# Side-chain replacements in a minibinder against Rickettsia bellii RBE_1331

The binder covered a mostly helical surface of RBE_1331, an uncharacterized protein from Rickettsia bellii. Aromatic and aliphatic side chains ran along this surface, flanked by lysines and arginines and adjoined by a methionine-bearing segment from much later in the chain.

Target sequence, possibly one domain of the protein: DLEYVDDDIYNYNGSSNINGCREVYDPYEKFNRKIFAFNSVLDYIFLRPLAVGYKNLTNDYMKARVNSFVGNIDMPLTAVNYGLQLNYDKTMKSVWRFIINTTLGIGGLFDVAGKVGLSSDRQTFGNTLAHYGVGPGPYLVLPIIGSTNARDMTDPIFTNYALNPLMYYTHKDFELSVLAVSKINDRYNVLSFSDYVMKNSLDPYATIRSALHQAREASVQYPKNFKCPKPKNVNSN

Starting minibinder, 81 residues: SKHIAKFLQGFIKFAIDNTTNEEARAYLKELQKRDAAKFSMEEILMILGIVSEANGEGDNEDELMQVVQNVYDEEDEDANQ

Here is the predicted structure of the unmutated complex.
């Protein structure tokens, strides 16, 4: 009875996620831990140094402009996903955010649409699947890509497959540059959290697993009749 | 950076201890003698490949994570000088 997922705020264990599934299903933990360890190696050698460089070479104003630009690039994807969710108000807001910020906001560097009240939250295909009742499924750590789950691993596939015709006319060097900027910006946005976890947590894998699950479940909206699957009881041995 | 060079030495040690490939172990022992700050990109990628294989071969993922966490701890110690 999904009404209880929306109305049962006092029935879960004090997690901050009132609209999502509370518990993480991690049946592949042994395998995931190996990939997580290796991804942590790659991150420290390649991606984290770029994010630290970005942190030190830019000020808060520059960081805000880059965040606005990266957010604007996500608006066409957001519009498509809100459209698939049949949310035509947010679809149109996302389209107009993109148009206004690309033109008057100089490619998205300035969030002009936000100043006039056009709000829209980033949506991916995982959000669309959740709208139609698809839960997160097993937790997965993918090589290089990072931590995800079975539902949300479709996000990069959907982006490349569904939006590839829309990207047909863009220059490939520009696409790679935008991807690089987006990845460095995203890594910077979590730099303080990830450093704290790596320096202070006895088990960074479990800490990050829990944090990412909670954040992702807070961002999705399930239908009213959705019931979260109960994970198997795992013997403590 | 200097921290990346120390990190690579930690990875070389992890791979030497955990790889089953004697040719890879010999290669890494030769690299271990050199200054990690001067490794080429090809040498770094080879080290990472050997680490990846060693990580997959046994129950050593906690050991690899400890190498990673040790570098973060050393980074804090250097920053506090």

Every structure and binding outcome described here came from computation, not from experiment. Each variant was built on the running best and compared with it, and its replacements were carried forward only where stated. Target residues are labelled as such, and all others belong to the binder.

## Helices 3 and 4

The first variant combined S52F, N55V and D73I, and predicted affinity rose. F52 met target F38 as the serine had, but offered an aromatic ring. V55 gave up the asparagine's hydrogen bond to the backbone of target K34, while still lying against that lysine and bonding to it through its own backbone. Position 73 only grazed target K199 in either form. A more nonpolar face on helix 3 may have helped, although no replacement was isolated. All three entered the running best.

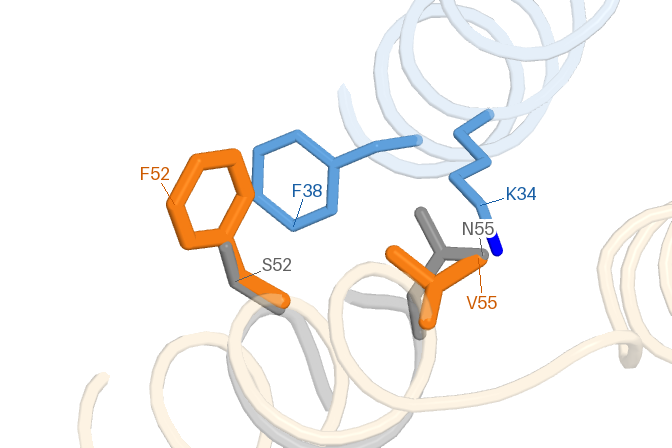
N55V and S52F beside target K34 and F38, with old side chains in gray, new ones in orange and target residues in blue. The close-ups each come from a single predicted structure, whose polar contacts are dashed; the description keeps to bonds found in a majority of the models.

With M65I alone, predicted affinity fell. The methionine had reached target F36, A37, M198 and P204, whereas isoleucine missed target M198. Contacts also shifted on helices 1 and 3. A long, flexible side chain probably spanned the two target segments better than a shorter, branched one.

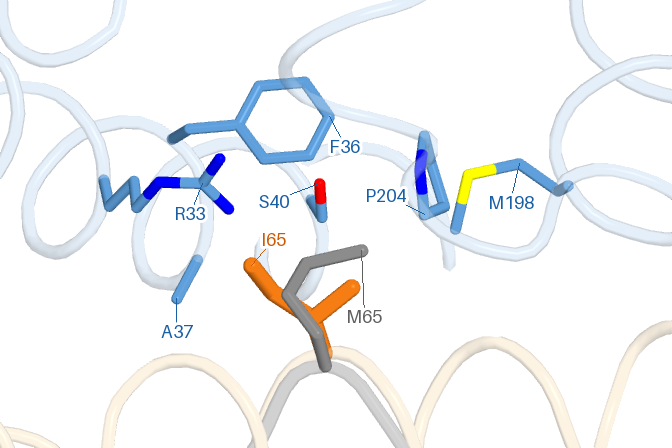
M65I among target F36, A37, M198 and P204.

D76Y left predicted affinity about the same. Tyrosine stayed against target K199 but could not form the aspartate's salt bridge, and E61 lost its contact and charge pairing with target K30. Neither salt bridge seemed essential, perhaps because water competes well for charges at the edge of an interface.

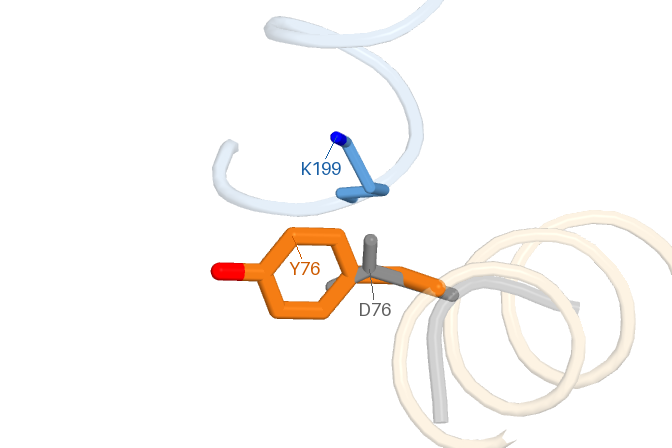
D76Y next to target K199.

Pairing V71S with D76E raised predicted affinity slightly. Serine retained the valine's contact with target Y44, and glutamate touched target K199 without the salt bridge. Nearby, M65 gained target S40, V68 gained target V41 and E75 settled against target Y44, although F11 left target I45. The small gain may have reflected closer seating of helix 4. Both replacements were carried forward.

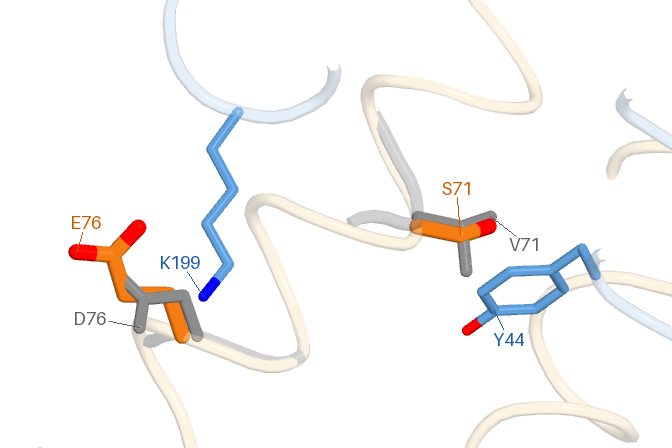
V71S and D76E with target Y44 and K199.

When D59E, V68W and Y72I were introduced together, predicted affinity fell sharply. Y72 had stretched across target Y44, R48, D195 and M198, and isoleucine reached only the first two. Tryptophan at 68 exchanged target V41 for target Y44, while E59 lost the aspartate's salt bridge to target K30. L48 also separated from target L42 and F46. Extra bulk at 68 and shorter reach at 72 plausibly disturbed the fit, but their shares could not be separated.

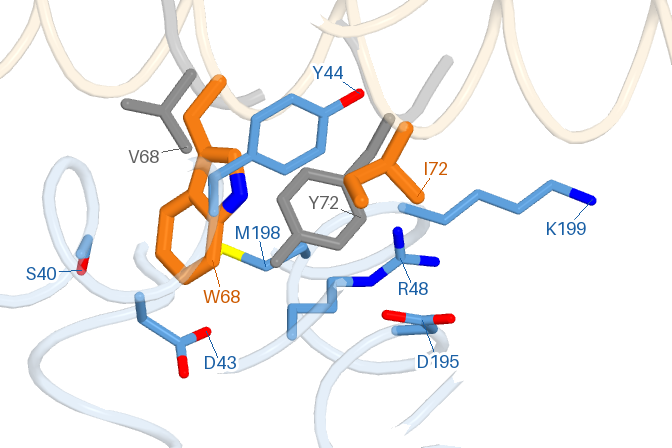
V68W and Y72I facing target S40, Y44, R48, D195 and M198.

## Helix 1 and the flanks of helix 4

The combination of F7V, V55Y and E61D produced no clear change in predicted affinity. V7 kept target Y44 but lost target V41 and I45. D61 still touched target K34, without the glutamate's salt bridges to target K30 and K34. In return, Y55 added contact with target A37 and a hydrogen bond to the backbone of target K34, and H3 bonded to target Y44. Gains and losses may have cancelled.

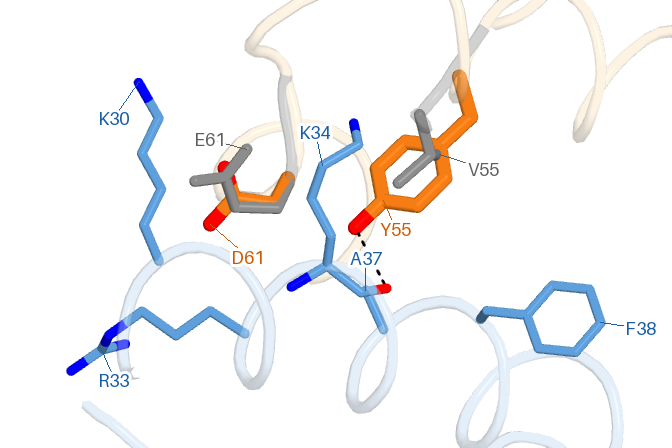
V55Y and E61D near target K30, R33, K34 and A37.

Q69M, I73D and E76W together lowered predicted affinity. Methionine remained against target P204 but could not reproduce the glutamine's hydrogen bonds to the backbone of target M198 and S201. D73 and W76 only brushed target K199, and E75 lost its hold on target Y44. The missing polar contacts offered a possible explanation without singling out one replacement.

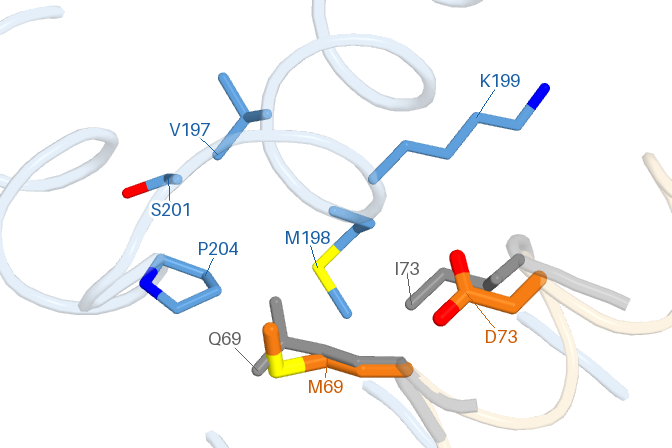
Q69M and I73D alongside target M198, K199, S201 and P204.

In the variant carrying F7V, M41I and S71W, predicted affinity fell. Valine gave up nearly all of the phenylalanine's contact with target V41, Y44 and I45. I41 no longer reached target F46, and I4 left target P49. W71 touched target V41 as well as target Y44, which apparently did not make up for the thinner nonpolar coverage.

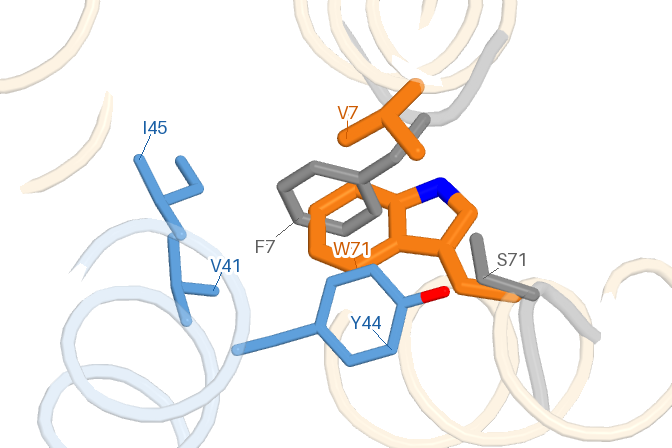
F7V and S71W around target V41, Y44 and I45.

I44V, V68I and E75A brought a fall in predicted affinity. Alanine removed the glutamate's hydrogen bond to target Y44 and its salt bridge with target R48. I68 had the same partners as the valine, target S40, V41 and M198, and position 44 lost only a marginal touch on target F46. Either the lost polar contacts or crowding at 68 could have contributed, and the contacts did not distinguish them.

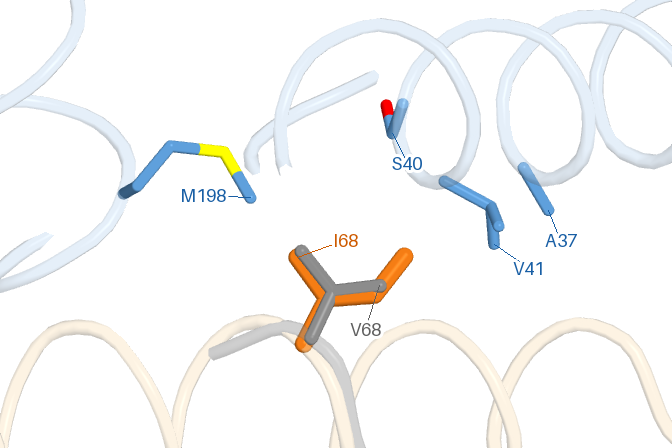
V68I amid target A37, S40, V41 and M198.

## Helices 1 and 3 and the interface rim

After I4V, G56D and E61Y were made, predicted affinity fell. V4 touched target I45 in addition to target P49, and D56 formed a salt bridge with target K34. Y61 hydrogen-bonded to that lysine but surrendered the glutamate's charge pairs. V55 also lost its backbone bond to target K34, and L48 left target L42 and F46. Because the variant containing E61D had tolerated losing the same charge pairs, the wider rearrangement may have mattered.

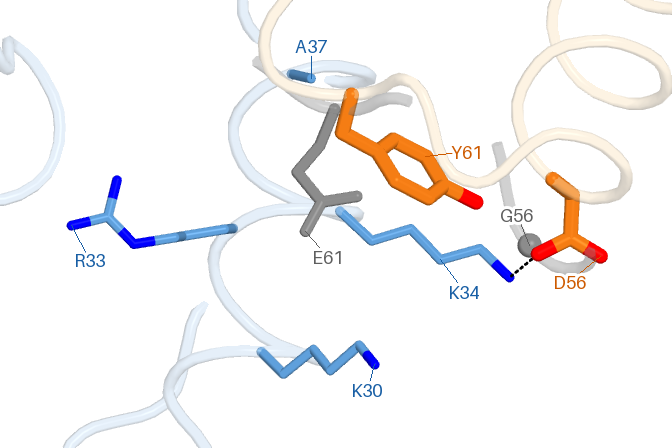
G56D and E61Y by target K30, R33 and K34.

With L48P, G56M and Q69K, predicted affinity held roughly steady. Proline kept target L42 but lost target F46, while M56 reached target F31, K34 and I35, where glycine had made almost no contact. K69 preserved the hydrogen bond to the backbone of target S201. Proline usually strains a helix, so the methionine's new contacts may have masked a cost.

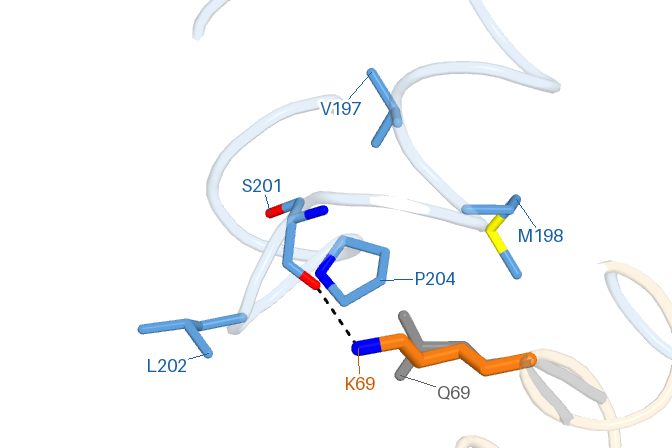
Q69K beside target M198, S201 and P204.

The single replacement F11L raised predicted affinity. Leucine rested on target V41 just as phenylalanine had, and the only added contact lay between L48 and target I45. The smaller side chain may have let helix 3 settle more fully onto the nonpolar patch. L11 became part of the running best.

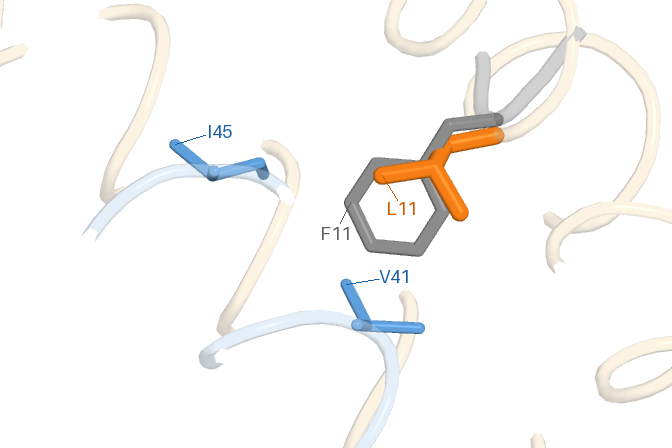
F11L with target V41 and I45.

H3N, K6R and E76D made little difference to predicted affinity. Position 3 still only skimmed target Y44, and position 6 had no lasting target contact. D76 restored the salt bridge with target K199, again suggesting that this charge pair contributed little.

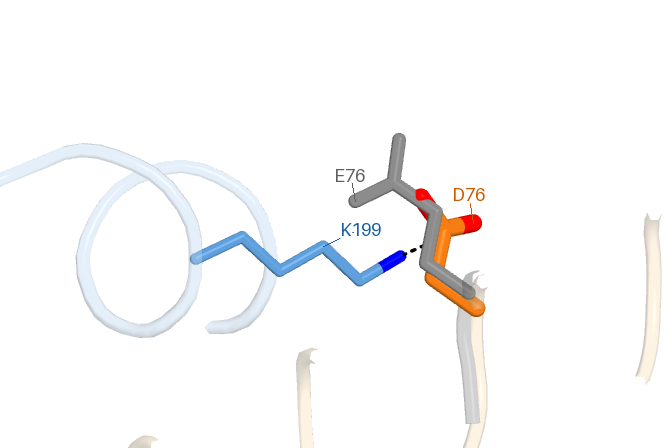
E76D opposite target K199.

For V51I, D59L and L64K, predicted affinity fell steeply. The binder could not be placed reliably on the target, so no new contacts could be read. Previously, L64 had lain against target A37 and V41, D59 had paired with target K30, and V51 had scarcely reached target F38. Putting a lysine's charge against nonpolar surface was a likely cause, though it was not tested alone.

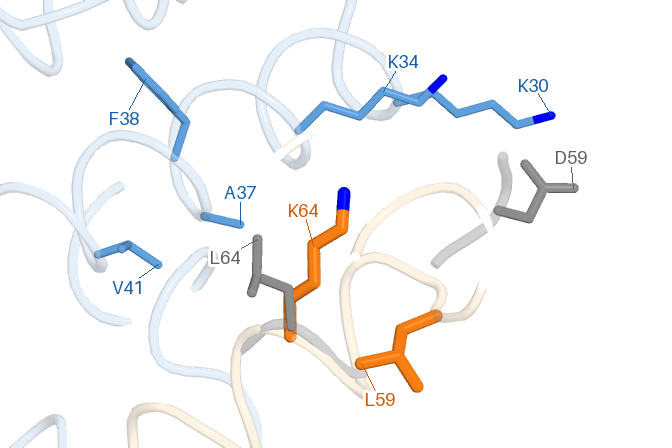
D59L and L64K with target K30, K34, A37 and V41.

## Around target Y44

Combining F52V, Q69V and S71P left predicted affinity essentially level. V52 maintained contact with target F38, which L48 and V51 now also touched, and P71 stayed against target Y44. V69 lost the glutamine's hydrogen bonds to the target backbone. Those bonds thus appeared dispensable here, possibly offset by the added contacts around target F38.

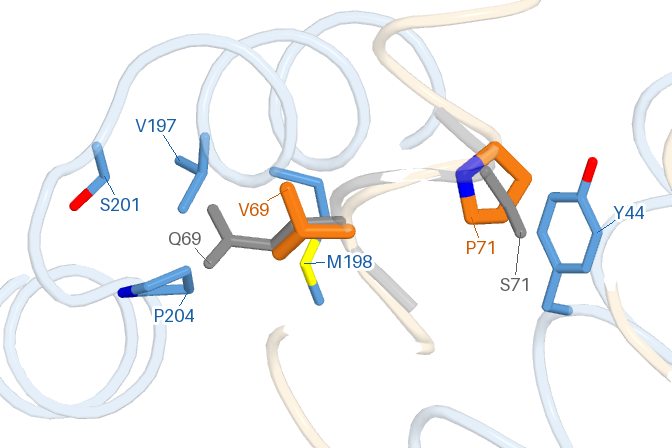
Q69V and S71P near target Y44, M198, S201 and P204.

A variant with F7V, V55D and S71A showed a slight fall in predicted affinity. V7 held target Y44 and I45 but lost target V41, whereas D55 and A71 kept their predecessors' contacts. Elsewhere, L48 left target I45, M65 left target S40, and E75 lost its hydrogen bond to target Y44. Small losses may have accumulated.

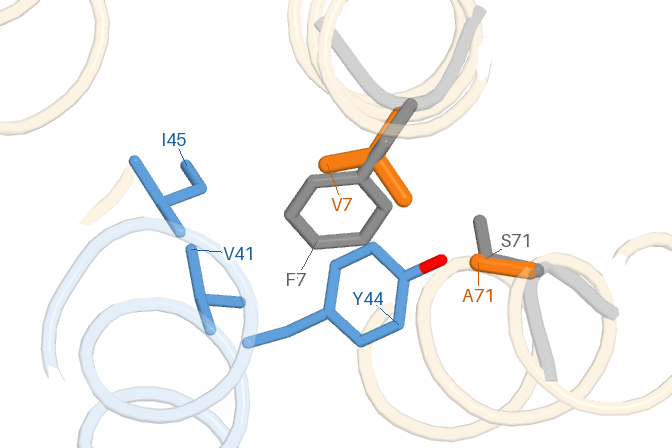
F7V and S71A next to target V41, Y44 and I45.

Under I4M, S71L and E75K, predicted affinity hardly moved. M4 shifted from target P49 to target Y44 and I45, L71 remained on target Y44, and Y72 gained target K199. K75 gave up the glutamate's interactions and put a positive charge near target R48. Either the added contacts compensated, or E75 mattered less than its bonds suggested.

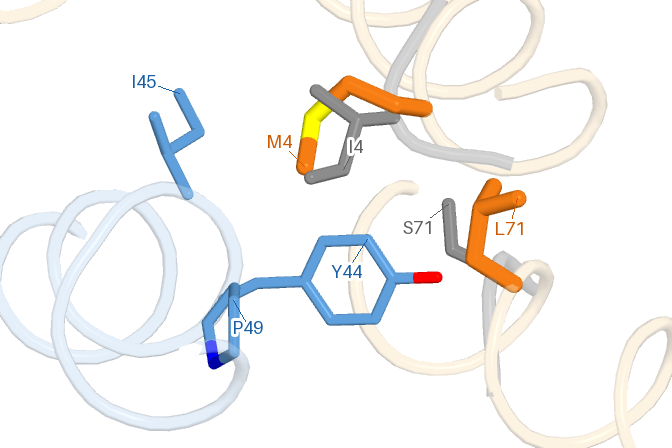
I4M and S71L with target Y44, I45 and P49.

## The whole interface

The best design overall was the F11L variant, which also carried S52F, N55V, V71S, D73I and D76E. Its predicted affinity was far above that of the start, and its interface was modelled with confidence.

Final sequence: SKHIAKFLQGLIKFAIDNTTNEEARAYLKELQKRDAAKFSMEEILMILGIVFEAVGEGDNEDELMQVVQNSYIEEEEDANQ

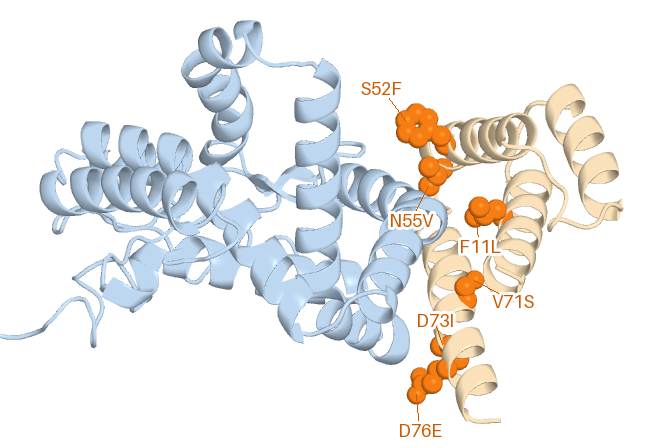
The final complex, with the target in pale blue, the binder in pale orange and side chains that differ from the start as orange spheres.

The predictions favored continuous nonpolar coverage of target A37, F38, V41, L42, I45 and F46, supplied by F7, L11, M41, L48, F52 and L64. They also favored side chains that linked this stretch of the target to target M198: a flexible methionine at 65, a compact valine at 68 and a long aromatic tyrosine at 72. The firmest preferences, each isolated by a single replacement, were leucine over phenylalanine at 11 and methionine over isoleucine at 65. The others were inferred from contacts and combined replacements.

At the rim, the best model placed acidic D59 and E61 by target K30 and K34, Q69 against the target backbone, and E75 by target Y44 and R48. Positions 61, 69 and 75 each tolerated change in some combinations, position 71 accepted several side chains, and a salt bridge from 76 brought no evident predicted benefit. The predictions argued against combinations that put a charge at 64, enlarged 68, shortened 72 or shrank 7 without adding contact elsewhere.